The target is a cupin type-2 domain-containing protein from Gluconobacter wancherniae: MRALFVSIVALSAPALAHAQHLDASKVSVIHPKSGVDMQELLGQGAALNSARQSIARFSIAPGTEYPESYNRASEEIFIVIAGRGTVWLDGKAQSLNTGDLVKIAPGVRHKVRADANVALSFYAISAPPFRPDDYVQTH

The starting binder is a nanobody, with both chains numbered sequentially rather than by an antibody scheme: EVQLVESGGGLVQPGGSLRLSCAASGGTFSTNNMGWFRQAPGKEREFVAAIRSSVGSIAYADSVKGRFTISADNSKNTAYLQMNSLKPEDTAVYYCAKFTQFMIFDWGQGTLVTVSS

Folding the sequences together gives this model.
């Protein structure tokens, strides 16, 4: 019996595997919760491949609240790109306006809500990249 | 919304094997990211394994490495957990989950695995 060399013709998508630029309008929108839309932009297996961090764009419908969670090891950053809302950090509310940044240290419970009358859009950055073993949903 | 249904749990003797299945249905969710967690009585839920099948990325908890194998069938939105060399410490309710790069957004209701003589 001989070892068979696997001759899988890998149809690579060179732009995705080695991409350094992304037109985010071409990235599929995911709907993990009602009123919560996201695009996976950068990270392992994302349109911009990276092992160092993850980046997603979120859009939160007016009056909608993103579920509370924390990360065991990763730091998150939110960058508000449009609209208004509120973030809670360990239960303490902070208003969000376009251009604001939020740093979320490991272990800090956080949730976000868009204002009643306007959607909230932000980039989320996680470093190290998101791992399911690092994520804890609290509510 | 996505609905996750686990199956394949049961009673098995130490050293035995079980294969868990987690079928995802409903919605048009395009991600293939699926994982397994478990919760023993009186313990917090712990990570077991995850697969991101679009890129072939697989992760295991240290406690199950070499004994458990996660796989997925993307055409059926189904993940599998092959559990070999089972130990009493593996006794738990096993939950499947779907995740994005920023959240776990759906959980199954769980399937009980009991490893006992």

The site combines a strand-built pocket (target S54, A56, F58, E76 and A124 to S126), an edge running from M38 to A46, and a largely nonpolar patch at F130, P132 and Y135. At the start, the binder's CDR3 puts F102 in the pocket and Q101 along the edge, while framework F37 and F47 rest on target P132. All structures here are modeled, so read every binding effect as a prediction. Each step mutates the parent, meaning the best design so far.

After F102M/M103G in CDR3, the binder shows a predicted gain in affinity over the parent. M102 keeps all of phenylalanine's pocket contacts except target M38, while G103 gives up packing on target P32, Y66 and P67. The pose shifts, bringing binder A50 onto target P132. A more flexible loop may seat better, though neither mutation can be credited alone. Both carry forward.

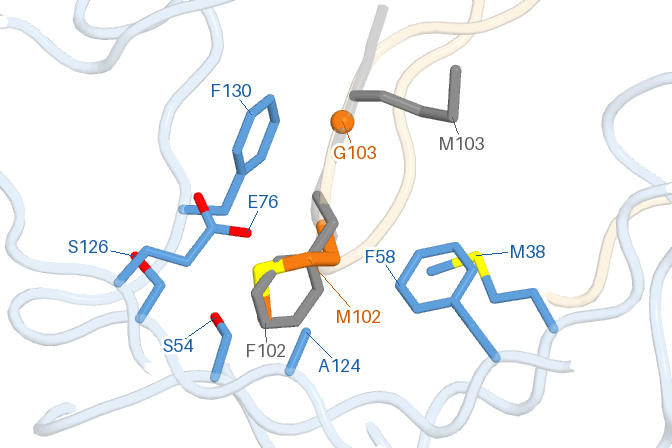
F102M/M103G near target M38, S54, F58 and F130, with old side chains gray, new ones orange and target residues blue. Here and below, any dashes link polar atoms that lie close in one sampled model; a bond that most other predictions lack is treated as absent in the text.

Where F29S/F105A is made, predicted affinity holds about level. In CDR1, S29 lets go of target I30 and P32. In CDR3, A105 keeps target P32 but loses F58 and Y66. The pose shifts, and both rings look dispensable here. The parent stays.

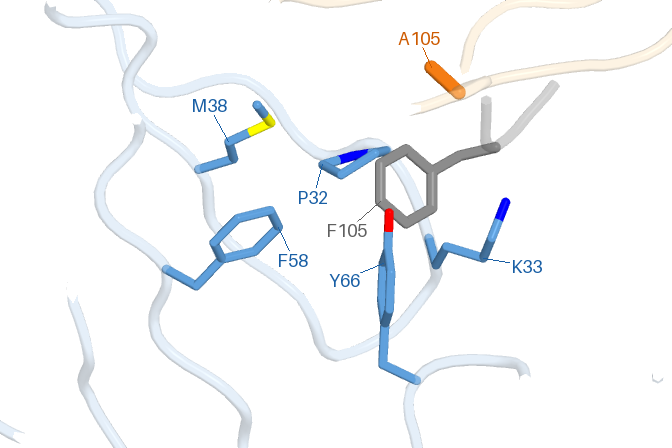
F105A beside target P32, F58 and Y66.

The affinity prediction for G103D/D106K is no real departure from the parent. D103 hydrogen-bonds to target Y66 and packs on Y135, but binder F105 loses target F58 and Y66, so gains and losses may cancel. K106, also in CDR3, finds no stable partner. Neither is kept.

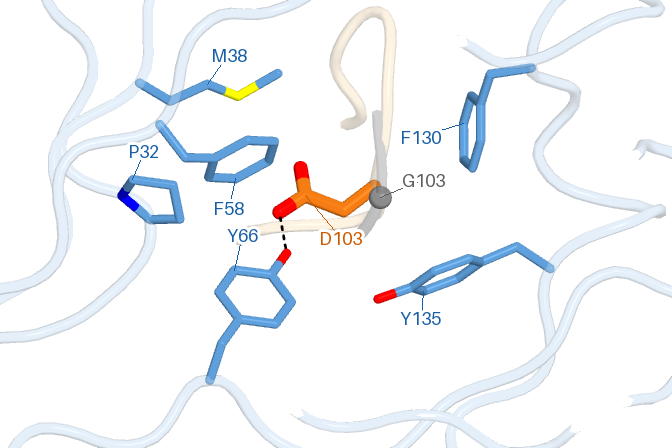
G103D near target Y66 and Y135.

After S54R/Q101N, the model gives an affinity gain over the parent. N101 retains backbone hydrogen bonds to target E40 and S54, and trades a bond to the target's Q44 backbone for bonds to those of L42 and I55. The shorter amide plausibly fits this edge better. Binder R54, in CDR2, has no lasting contact in this model, but its contribution can't be separated. Both join the parent.

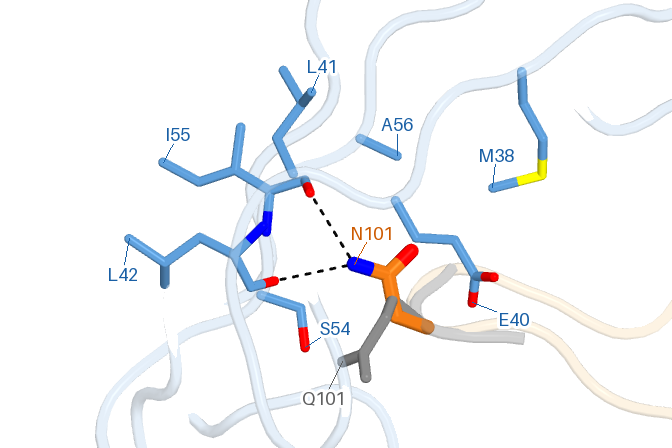
Q101N among target E40, L42, S54 and I55.

Where R52W is made in CDR2, computed affinity climbs. Arginine only grazes the target, whereas tryptophan packs on target Q44, R131 and P132. A broad ring probably suits this surface better than a positive charge near R131. Binder S30 and T31 also gain hydrogen bonds to target E40. W52 is kept.

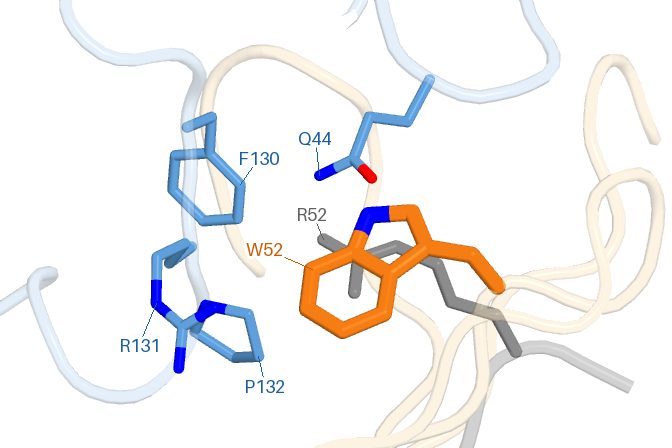
R52W beside target Q44, R131 and P132.

The prediction for F29Y/I104K is a steep decline from the parent. Y29 only brushes the target, much as phenylalanine does. CDR3's I104 packs on target F130, P132 and Y135 and makes a backbone hydrogen bond to Q137, but lysine abandons all that for target P32, F58 and Y66. Vacating the nonpolar patch is the likelier cost, and the pair is dropped.

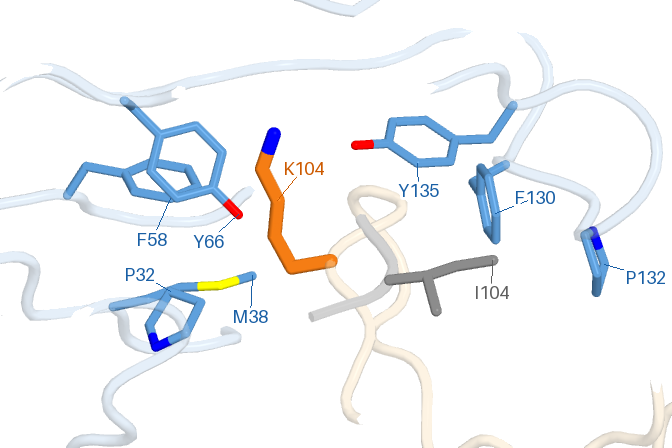
I104K with target P32, F58, Y66, F130, P132 and Y135.

After G103Y, the binder is expected to lose affinity relative to the parent. Tyrosine adds packing on target P32, M38, F58, Y66 and Y135, yet binder T28 loses target I30 and binder T31 loses target E40. Bulk here may pull CDR1 out of place, so extra contact needn't help. Glycine stays.

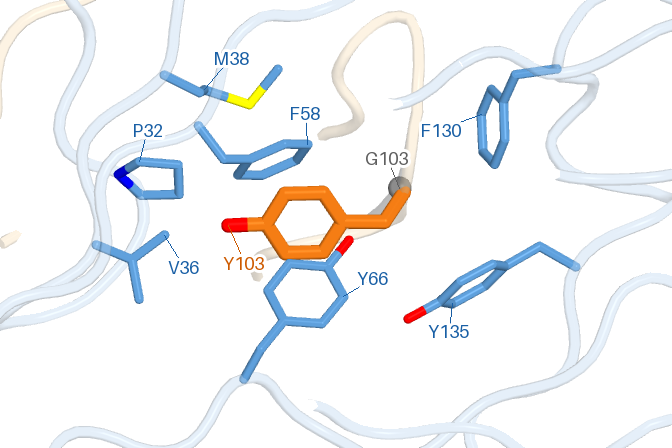
G103Y among target P32, M38, F58, Y66 and Y135.

Where R54S/T100A is made, predicted affinity falls sharply. In the current parent, R54 packs on target G45 and hydrogen-bonds to its backbone, and serine keeps only the bond. In CDR3, A100 retains target E40 but loses M38. Either shortened side chain could be responsible, and both are discarded.

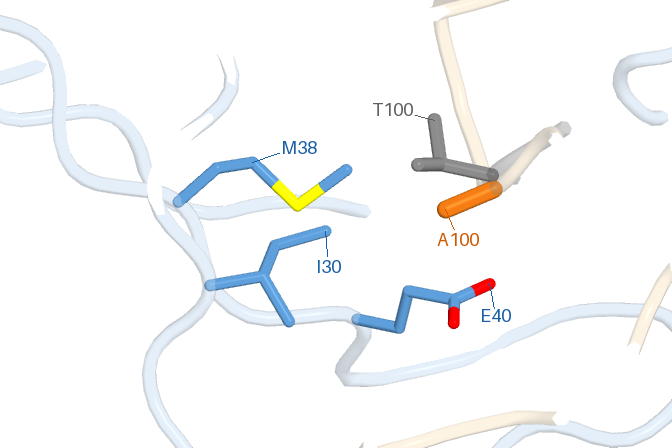
T100A near target I30, M38 and E40.

For A50V/F99L, the affinity forecast is a large drop from the parent. V50 in CDR2 still touches target P132, and L99 in CDR3 still touches F130 and P132, so local contacts don't explain it. The pose shifts and CDR1 loses hydrogen bonds to target E40, suggesting that exact shape around the proline matters. The parent stands.

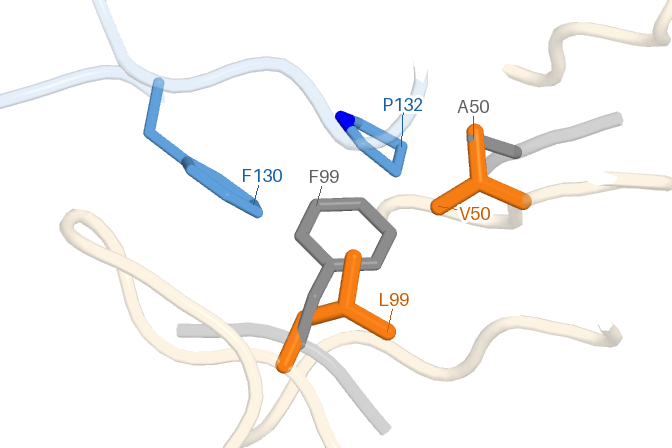
A50V/F99L beside target F130 and P132.

After M102F/F105K, modeled affinity is below the parent's. F102 fills much the same pocket but misses target I55, and K105 keeps target P32 while losing Y66. Hydrogen bonds to target Q137 also go. This fits a pocket that prefers flexible methionine, although the lysine could equally be the cause. Neither carries forward.

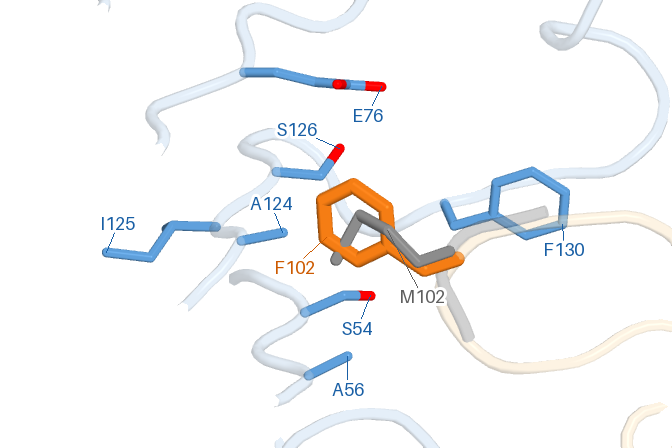
M102F among target S54, A56, E76 and A124 to S126.

Where S57N/N101K is made, expected affinity drops heavily. N57 in CDR2 makes no consistent contact. K101 keeps its backbone hydrogen bonds but loses the side-chain bonds to target L42 and I55, the pose shifts, and binder T31 leaves target E40. A positive charge near E40 is apparently no substitute for the short amide. The pair is set aside.

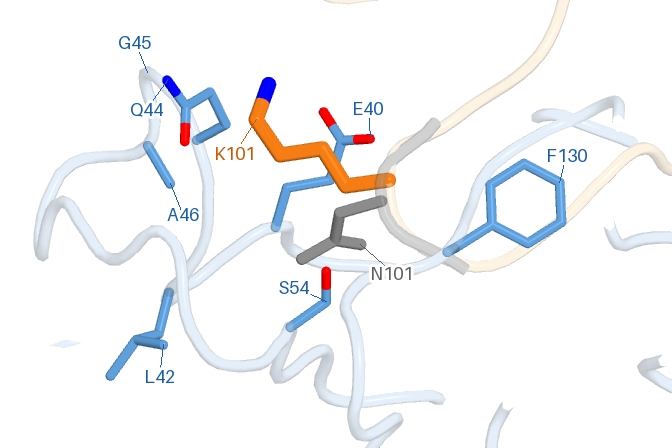
N101K near target E40, L42, G45 and A46.

The affinity call on S30P in CDR1 is predicted parity with the parent. Proline has no hydroxyl to bond with target E40 and packs on target S28 and I30 instead, perhaps a fair exchange. Serine remains.

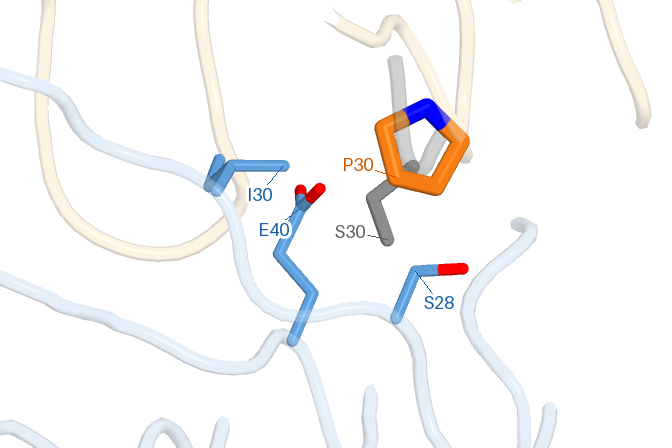
S30P with target S28, I30 and E40.

After I104T, the binder shows a large predicted loss in affinity. Like lysine, threonine leaves target F130, P132 and Y135 for the area around P32, F58 and Y66, and the bond to Q137 disappears. This single mutation shows how much rests on isoleucine, probably because branching without enough nonpolar surface can't hold the patch. I104 stays.

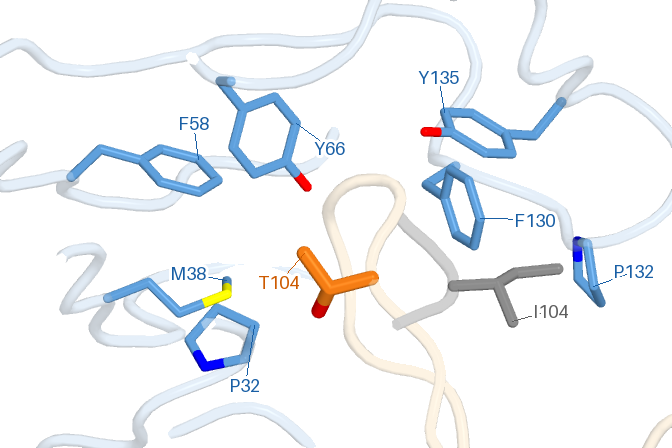
I104T with target P32, F58, Y66, F130, P132 and Y135.

Where G103M/I104L is made, computed affinity slips. Leucine stays on the nonpolar patch but loses the bond to target Q137. M103 touches the same target residues as tyrosine, the pose shifts, and CDR1 again loses contacts with target I30 and E40. Bulk at 103 is a plausible cause, though leucine may share it. Both are dropped.

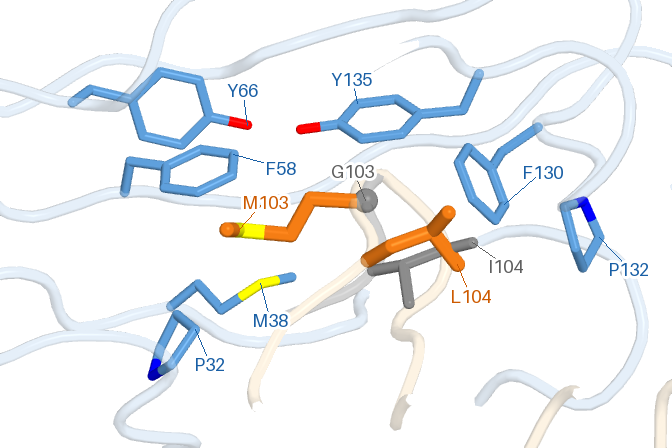
G103M/I104L near target M38, F58, Y66, F130 and Y135.

The prediction for M102K/I104F is a major decline from the parent. K102 hydrogen-bonds to target S54 and S126 but loses I55, E76 and I125, and burying its charge is probably costly. F104 moves toward target P32, F58 and Y66, suggesting that hydrophobicity alone isn't enough at 104. The parent is unchanged.

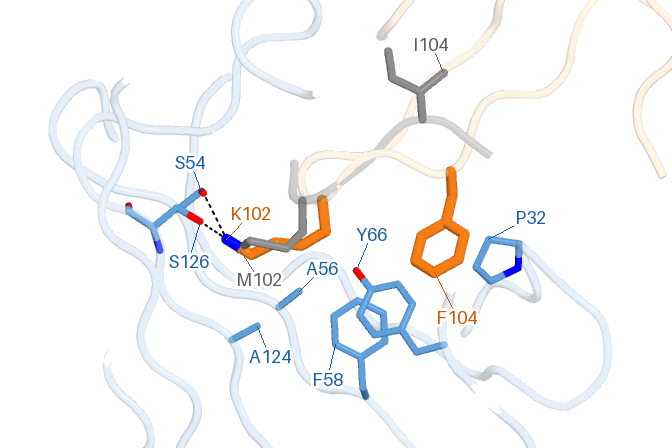
M102K/I104F among target P32, S54, F58, Y66 and S126.

After T100K/F105L, the binder is predicted to lose a great deal of affinity. K100 swaps target M38 for I30, L105 loses target Y66, and CDR1 loses hydrogen bonds to target E40. Since alanine at 105 is tolerated in an earlier parent, position 100 is the stronger suspect. Neither is kept.

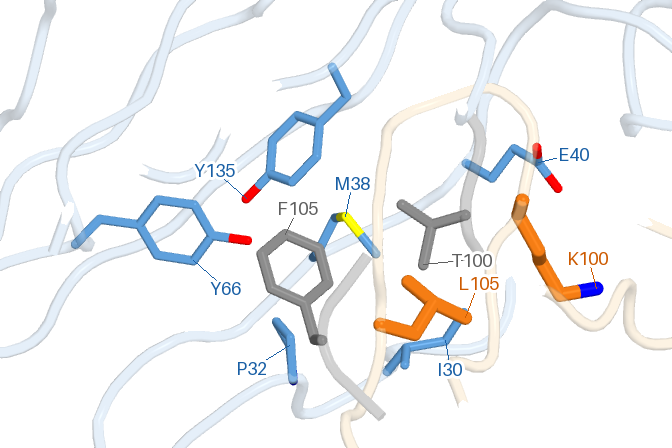
T100K/F105L near target I30, P32, M38, E40 and Y66.

The best design overall carries R52W/S54R/Q101N/F102M/M103G and is predicted to bind far better than the start, with a confidently modeled interface: EVQLVESGGGLVQPGGSLRLSCAASGGTFSTNNMGWFRQAPGKEREFVAAIWSRVGSIAYADSVKGRFTISADNSKNTAYLQMNSLKPEDTAVYYCAKFTNMGIFDWGQGTLVTVSS

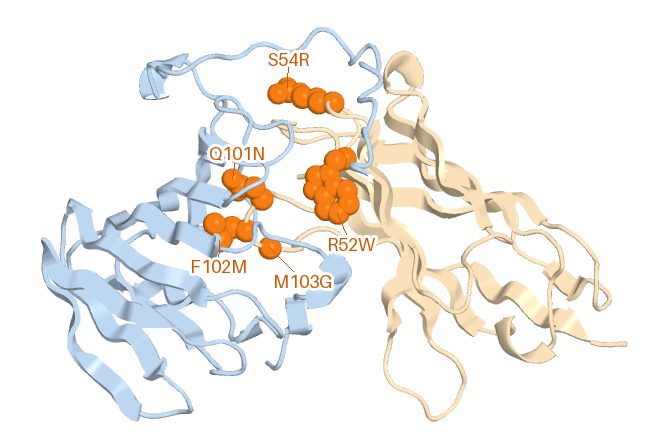
The final complex, with the target pale blue, the binder pale orange and side chains differing from the start as orange spheres.

For this target, the predictions favor a CDR3 with a short amide at 101 to bond with the target's L42 and I55 backbones, a flexible uncharged side chain at 102 for the pocket, glycine at 103, and isoleucine at 104 on target F130, P132 and Y135. They favor tryptophan at binder 52, which surrounds target P132 together with binder F37, F47, A50 and F99. Keeping binder T100 against target M38 and R54 against target G45 also looks safest, although the evidence comes from paired mutations.

Binder positions 29, 30, 105 and 106 appear more forgiving. The models argue against bulky side chains at 103, lysine at 100 to 102 or 104, reshaping the 50/99 pair, and anything that moves residue 104 off its patch.